User: The target is a DUF1993 domain-containing protein from Alphaproteobacteria.

Target sequence: MTVSLYSVAVPPMLQILSATSGLLTKARAFCAEQGVAEAELAEIRLAPDMWPFSWQVRACTTYSASAVQALESGRHAPDFCDVPADFDVLDGMVADAIAVLRGVSPEVIDAAADKNVLYTIQDFGMNFTGADFITSFTLPSFHFHAAMVYAILRNQGLTIGKRDFLGRVLRKA

Starting binder sequence: MSELPPLSDSDFREFISAVIFDASFGGLERLLARNGVDIPEDAPFTNADYRRAIDLFFEAYRRSRR

Here is the predicted structure of the unmutated complex.
């Protein structure tokens, strides 16, 4: 028997989301120390045409908890609604994503590996196997956006490094 | 003028790529300009502009289908 889909997706997502929650806490401390409004930090873009910090945080939940829920439902539709420039909301999104992931059934996730997932935006759709949806699209997207959260904060002057992005890596007991 | 002209298949594929894979505003800004939507160069492309662009492109796509 091979590596389970659950084991390559969900514990690593929880690891990075927990670290991301820690980064949000450090960002709020930085704002208080530097006299920067949290709402202003939430709207910072790494480049003028890139998504702002708040959208990067939401994307971390889209490509973790929401994507895993899509394995169960068979359909994933991203949300492009505005994200309030409010760190209580951002903290809540990450906490809710962690709660969702902690509640998923390994058996349900593993059973989805060969099932179809439809990624859709309005009239457009793409079909994936559950395994390909997670490994080729969701996980790379998740890590991209989690890295953007880190990168924006580092660029703003937070004293953080790769370990703050990684959090507690999963090691053999 | 709030409607886009009929989209080529190439422009629609580029639109889909920009929305799904780029995760940025820049691709949609350029596609809007190329398709005749006047976006002020001195005003930042907002989150609301991004959502409106998505709607405009899908409306144009629907009109181009038979």
């Amino acid at each position: 028997m091979t590596v389970s889909l659950y084991s390559v997706a969900v514990p690593p997502m929880l690891q990075i989301l927990s670290a991301t929650s820690g980064l949000l806490t450090k960002a709020r401390a930085f704002c208080a120390e530097q006299g920067v409004a949290e709402a202003e930090l939430a709207e910072i873009r790494l480049a003028p045409d890139m998504w702002p910090f708040s959208w990067q945080v939401r994307a971390c939940t889209t490509y973790s908890a929401s994507a895993v829920q899509a394995l169960e439902s068979g359909r994933h539709a991203p949300d492009f609604c505005d994200v309030p420039a409010d760190f209580d909301v951002l903290d809540g999104m990450v906490a809710d994503a962690i709660a969702v992931l902690r509640g998923v059934s390994p058996e349900v996730i593993d059973a989805a590996a060969d099932k179809n997932v439809l990624y859709t935006i309005q009239d457009f759709g793409m079909n994936f196997t559950g395994a390909d949806f997670i490994t080729s699209f969701t996980l790379p997207s998740f890590h991209f956006h989690a890295a953007m959260v880190y990168a924006i904060l580092r660029n703003q002057g937070l004293t953080i490094g790769k370990r703050d992005f990684l959090g507690r890596v999963l090691r053999k007991a | 003028m709030s409607e886009l002209p009929p989209l080529s298949d190439s422009d629609f594929r580029e639109f889909i790529s920009a929305v799904i894979f780029d995760a940025s505003f820049g691709g949609l800004e350029r596609l809007l300009a190329r398709n005749g939507v006047d976006i002020p160069e001195d005003a930042p492309f907002t989150n609301a502009d991004y959502r409106r662009a998505i709607d405009l492109f899908f409306e144009a796509y629907r009109r181009s289908r038979r």

The structures and binding effects discussed here, however plausible, are computed rather than measured.

Is the S24Q variant predicted to bind more strongly than the starting design?

Model: No, about equally, so the starting design remains the current lead. Serine and glutamine at this loop position both just graze target Asp49, Met50 and Trp51.

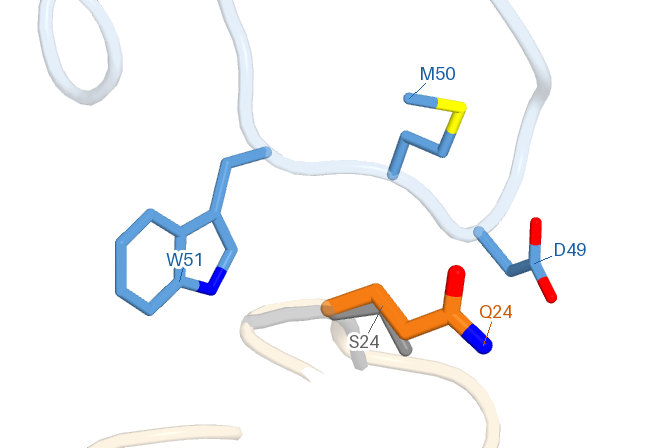
S24Q beside target Asp49, Met50 and Trp51, with the old side chain gray, the new one orange and target residues blue. Only one of the repeated predictions is pictured each time, with dashes for its possible hydrogen bonds; only those that persist from model to model count as bonds in the text.

User: Does A43E improve the predicted affinity?

Model: No, it holds steady, and the mutation is dropped. Neither side chain at this loop position makes lasting contact with the target.

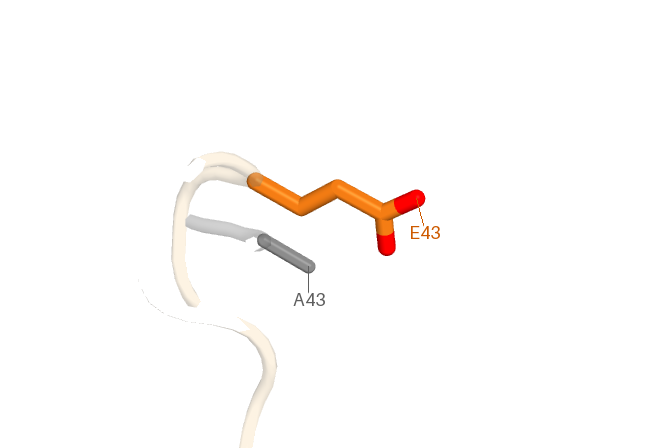
A43E, with no target residue close enough to draw.

User: Might F12M/I20D/F45Y be expected to bind more poorly?

Model: Yes, far more poorly, and the candidate cannot be reliably placed on the target. In the current lead, Ile20 in helix 1 rests against target Tyr119, Ile121, Phe124, Met126 and Phe137. Burying a charge in that hydrophobic patch is probably costly, though replacing binder Phe12, which meets target Phe124, or loop residue Phe45 may contribute.

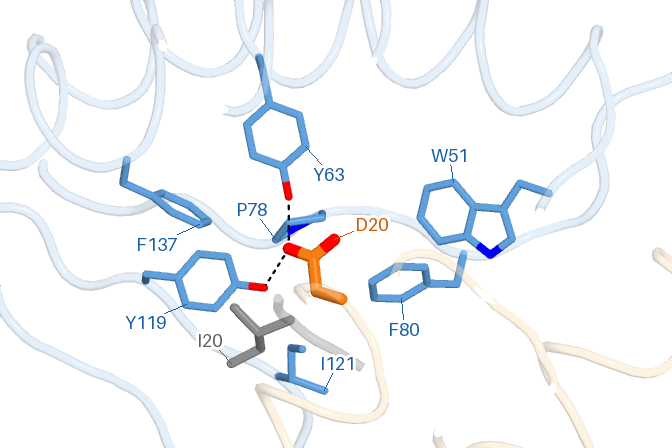
I20D with target Trp51, Tyr63, Pro78, Phe80, Tyr119, Ile121 and Phe137.

User: Does R62Q give the target a stronger predicted partner?

Model: No, a weaker one. Glutamine in helix 3 keeps arginine's hydrogen bond to target Gln122 but loses the packing and salt bridge with target Asp123, suggesting that the long, positive side chain matters.

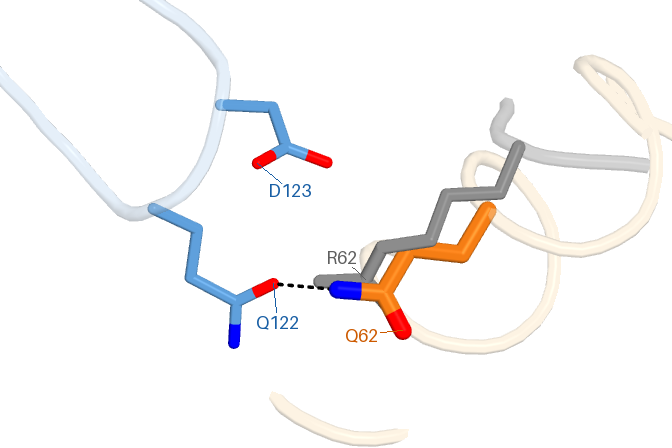
R62Q with target Gln122 and Asp123.

User: Is S24T a stronger binder in the predictions?

Model: No, an equivalent one, and it is not kept. Threonine settles against target Met50, which serine only brushes, but the closer fit brings no clear benefit.

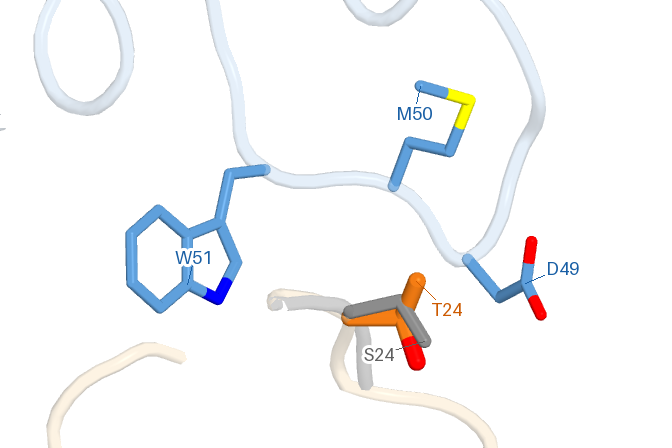
S24T with target Asp49, Met50 and Trp51.

User: What does F25W do to the computed affinity?

Model: Very little, so Phe25 stays. Tryptophan in helix 2 retains contact with target Arg45, Asp49 and Trp51, plus the backbone hydrogen bond to Asp49. It loses target Pro52 and Trp55, and binder Phe45 loses its backbone hydrogen bond to Arg45. The larger ring may compensate with its broader surface.

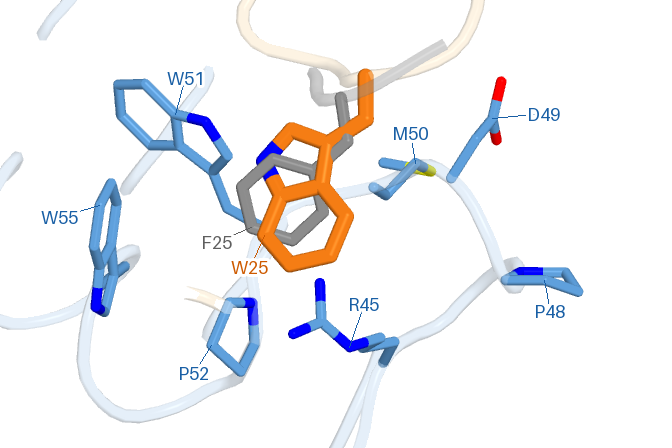
F25W with target Arg45, Pro48, Asp49, Met50, Trp51, Pro52 and Trp55.

User: Should we expect poorer binding from A23G?

Model: No, it should bind better, and it becomes the current lead. Alanine in this loop leans on target Trp51, whereas glycine only skims Trp51, Phe144 and His145. The contacts don't explain the gain; glycine may let the backbone turn more comfortably.

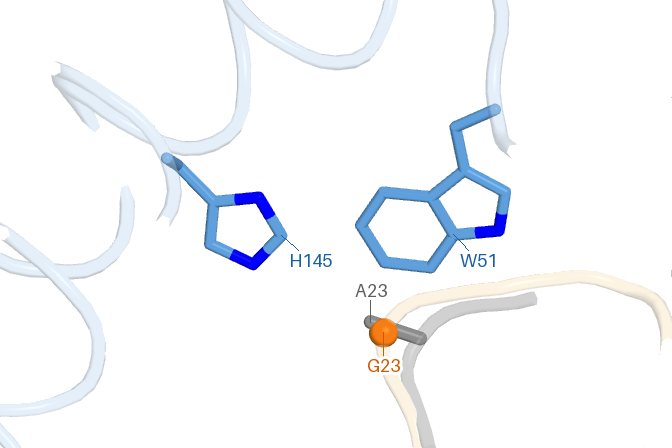
A23G with target Trp51 and His145.

User: Does F25L/I54T/D55E make a stronger partner than the current lead?

Model: No, a far weaker one is predicted, with no dependable bound arrangement. The candidate removes the aromatic ring at binder position 25 and alters helix 3, making Ile54 polar where it meets target Phe80 and lengthening Asp55, which hydrogen-bonds to target Gln122. The effects cannot be separated.

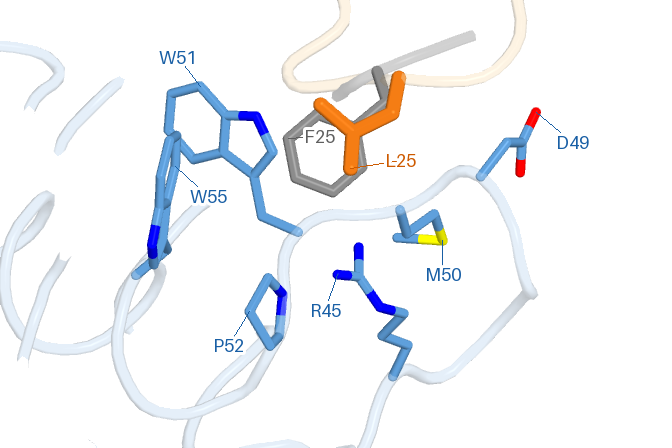
F25L with target Arg45, Asp49, Met50, Trp51, Pro52 and Trp55.

User: Is F45L predicted to bind more strongly?

Model: No, more weakly. The backbone hydrogen bond to target Arg45 survives, but binder Arg51 loses its salt bridge to target Asp82, and binder Phe58 parts from target Asp123. The ring may support the binder's own fold, helping to position helix 3.

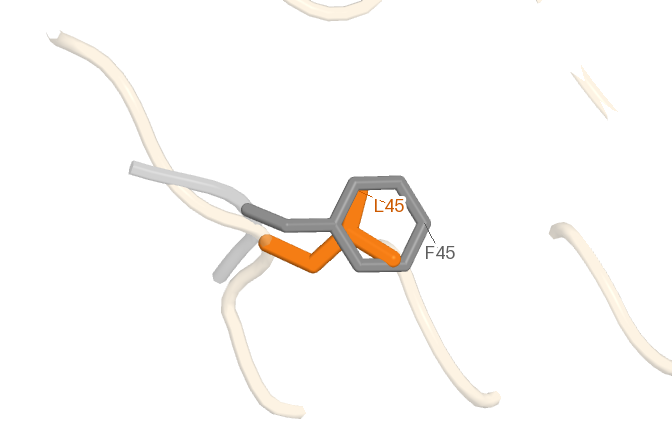
F45L, with no target residue near enough to show.

User: Does Y50F raise the modelled affinity?

Model: Yes, and it joins the current lead. Both rings in helix 3 lie against target Trp55 and Phe80, an aromatic setting that may suit a side chain without a hydroxyl. Elsewhere, binder Phe12 gains contact with target Phe124, while binder Val19 leaves target Ile121.

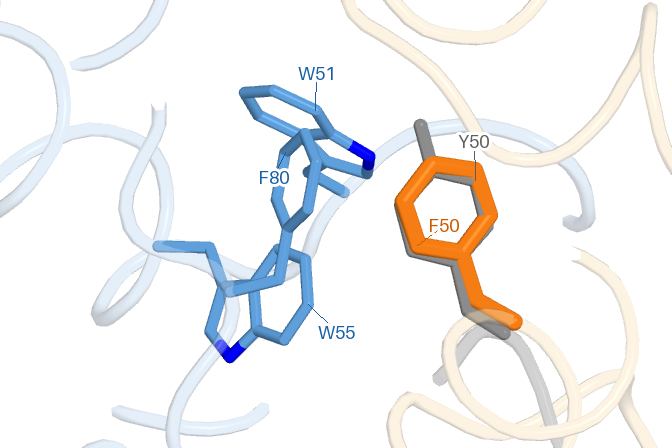
Y50F with target Trp51, Trp55 and Phe80.

User: Might P44L be expected to weaken binding?

Model: No, binding should be similar, and the current lead stands. Loop proline hardly reaches target Arg45, while leucine rests against both Arg45 and Pro48. Lost loop rigidity may offset the added contact.

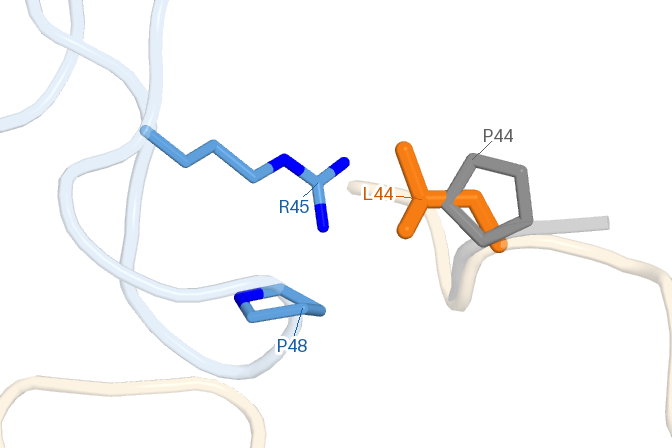
P44L with target Arg45 and Pro48.

User: Would I16V/F25Y/F50Q give the target a stronger partner?

Model: No, the prediction is a far weaker one. Binder Val16 still meets target Phe124, but Tyr25 loses target Arg45 and Trp55. Binder Gln50 keeps target Phe80 and hydrogen-bonds to target Trp51, yet also leaves Trp55. Polar groups may suit this aromatic surface poorly, though no mutation can be singled out.

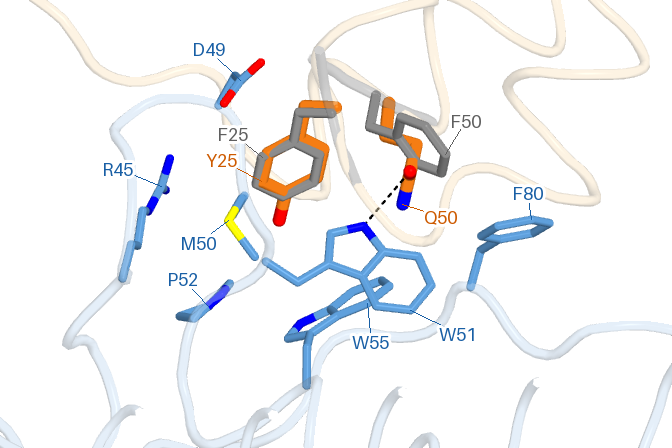
F25Y and F50Q with target Arg45, Asp49, Met50, Trp51, Pro52, Trp55 and Phe80.

User: Is F15A/S24G/N47P computed to be a stronger binder?

Model: No, an equivalent one, so none of these is adopted here. Binder position 15 has no lasting target contact either way, and Gly24 loses serine's backbone hydrogen bond to target Trp51. Binder Pro47 in helix 3 stays against target Trp55 but gives up asparagine's hydrogen bond to target Asp82. Small gains and losses may cancel.

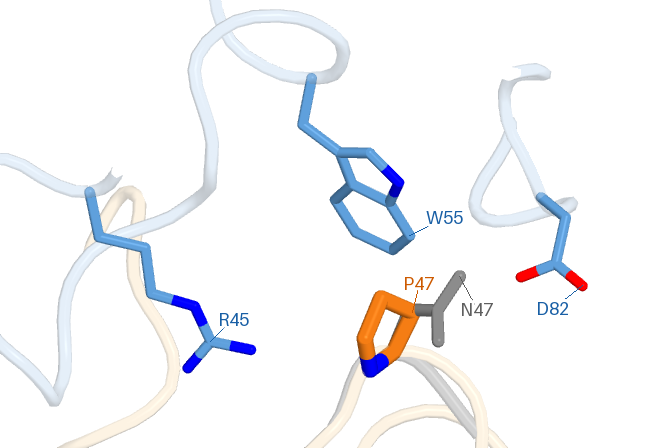
N47P with target Arg45, Trp55 and Asp82.

User: Does I20A/G23D/F45Y improve the predicted affinity?

Model: No, it drops sharply. Binder Ala20 scarcely reaches the hydrophobic patch that isoleucine fills. Binder Asp23 adds hydrogen bonds to target Trp51 and Gln56, but nearby Phe25 leaves target Pro52 and Trp55, and Gly26 loses its backbone bond to target Asp49. Binder Tyr45 keeps its bond to target Arg45. Lost packing and a disturbed loop are both plausible causes.

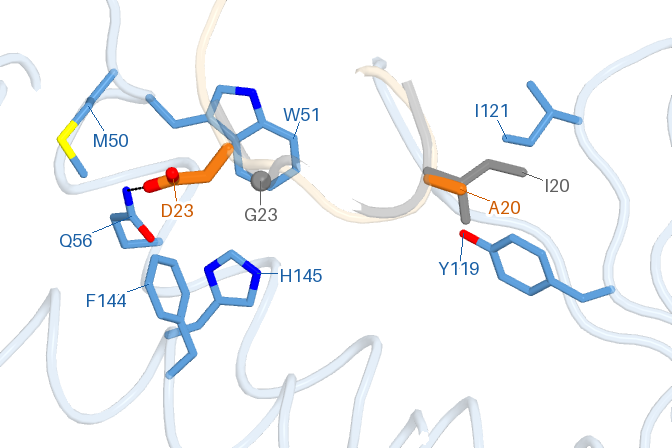
I20A and G23D with target Met50, Trp51, Gln56, Tyr119, Ile121, Phe144 and His145.

User: Might F25E be expected to bind more poorly?

Model: Yes, much more poorly. Phenylalanine nestles among target Arg45, Asp49, Trp51, Pro52 and Trp55. Glutamate abandons these and the backbone bond to Asp49, lying instead against target Met50 and Phe144. Since tryptophan is tolerated, the site seems to favor a large aromatic over a negative charge.

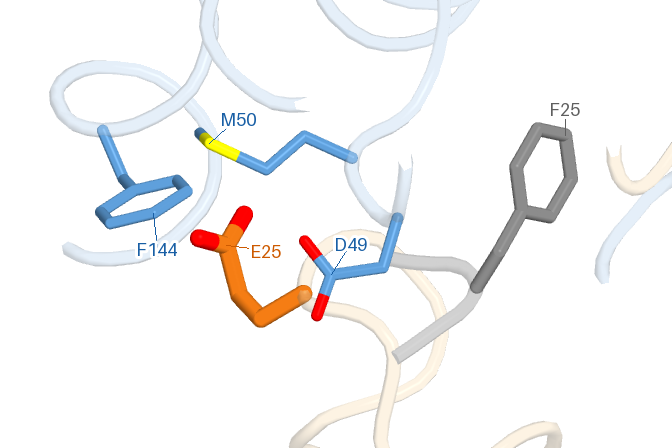
F25E with target Asp49, Met50 and Phe144, the old binder laid onto the new pose.

User: Does F50L/R51K/D55K give the target a stronger predicted partner?

Model: No, a far weaker one. Binder Leu50 still meets target Trp55 and Phe80, but Lys51 loses arginine's hydrogen bond to the Phe80 backbone and its salt bridge to target Asp82. Binder Lys55 loses the bond to target Gln122. This suggests that charge alone cannot replace arginine's branched hydrogen-bonding group, though the mutations come together.

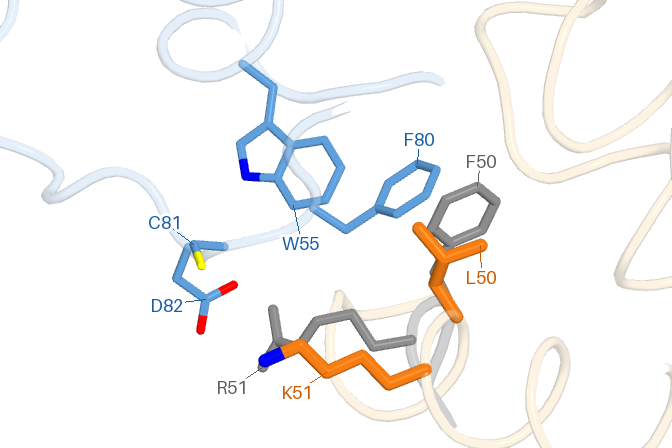
R51K and F50L with target Trp55, Phe80, Cys81 and Asp82.

User: Is D38P/A43R/N47P predicted to be stronger than the current lead?

Model: Yes, and all three mutations carry forward. Binder loop positions 38 and 43 make no lasting target contact before or after, and Pro47 again keeps target Trp55 while losing the bond to Asp82. The contacts don't account for the gain. Prolines may stiffen the loop and the start of helix 3, but no mutation is isolated.

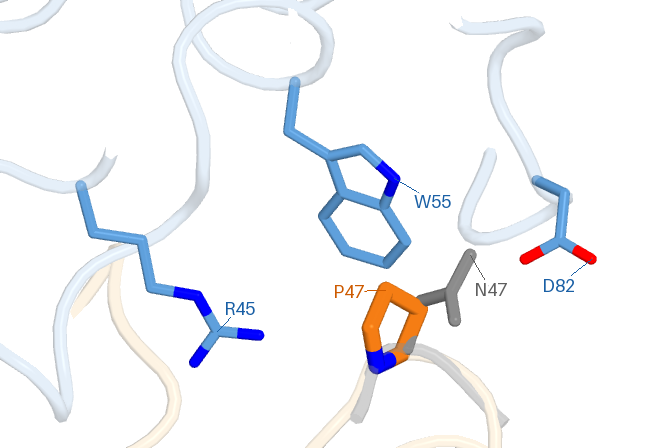
N47P with target Arg45, Trp55 and Asp82.

User: Does S10E improve the computed affinity?

Model: No, it stays level, so serine remains. Neither residue at this helix 1 position engages the target steadily.

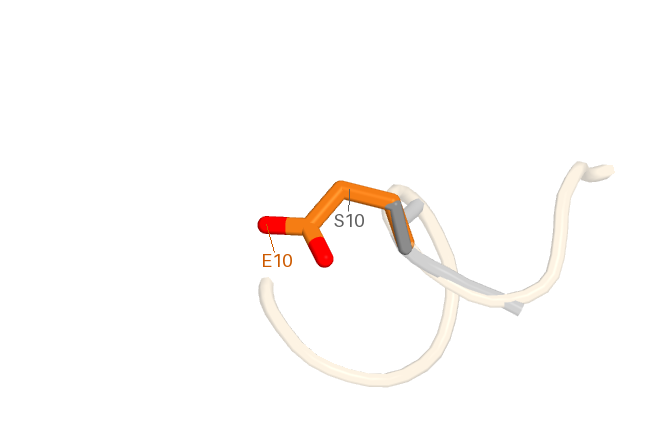
S10E, with no target residue close enough to appear.

User: Might S24L/R51V/R65I be expected to bind more poorly?

Model: Yes, far more poorly. Binder Leu24 gains contact with target Met50, and position 65 stays clear of the target. Binder Val51 still touches target Phe80 but loses the bond to its backbone and the salt bridge to target Asp82, while binder Arg30 loses its salt bridge to target Asp49. Removing Arg51 is a likely cause, though it is never changed alone.

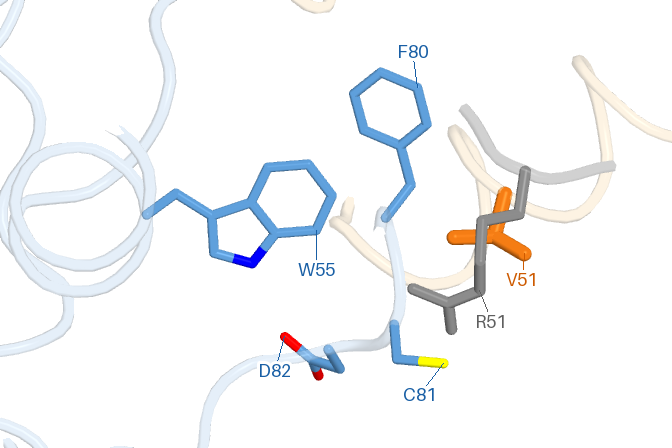
R51V with target Trp55, Phe80, Cys81 and Asp82.

User: Which design comes out best overall?

Model: The one carrying A23G/D38P/A43R/N47P/Y50F. It is predicted to bind far better than the starting design, with a confidently modelled interface.

Final binder sequence: MSELPPLSDSDFREFISAVIFDGSFGGLERLLARNGVPIPEDRPFTPADFRRAIDLFFEAYRRSRR

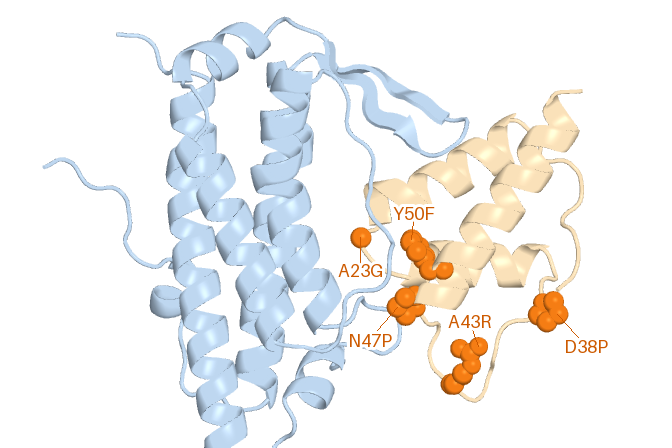
The whole final complex, target pale blue and binder pale orange, with side chains that differ from the start as orange spheres.

User: What does this target want from a binder?

Model: The predictions favor hydrophobic anchors supported by specific polar bonds. Binder position 25 needs a large aromatic, phenylalanine or tryptophan, near target Trp51. Position 50 prefers phenylalanine to tyrosine against target Trp55 and Phe80, and binder Val19 and Ile54 also cover Phe80. Binder Ile20 fills the patch around target Tyr119, Phe124, Met126 and Phe137, helped by Phe12, Ile16, Phe21 and Phe58.

Among the polar contacts, the predictions favor binder Arg62 facing target Asp123. Binder Arg51 facing target Asp82, and Asp55 facing target Gln122, also look worth keeping. In the binder's loops, Gly23 and Phe45 are preferred, and Pro38, Arg43 and Pro47 help as a set.

The changes to avoid are a negative charge at binder position 25, removal of Arg62 or the Phe45 ring and, on evidence from combined mutations only, a small or charged residue at 20 or a replacement for Arg51. Extra contact at 24 or 44 brings no predicted gain on its own.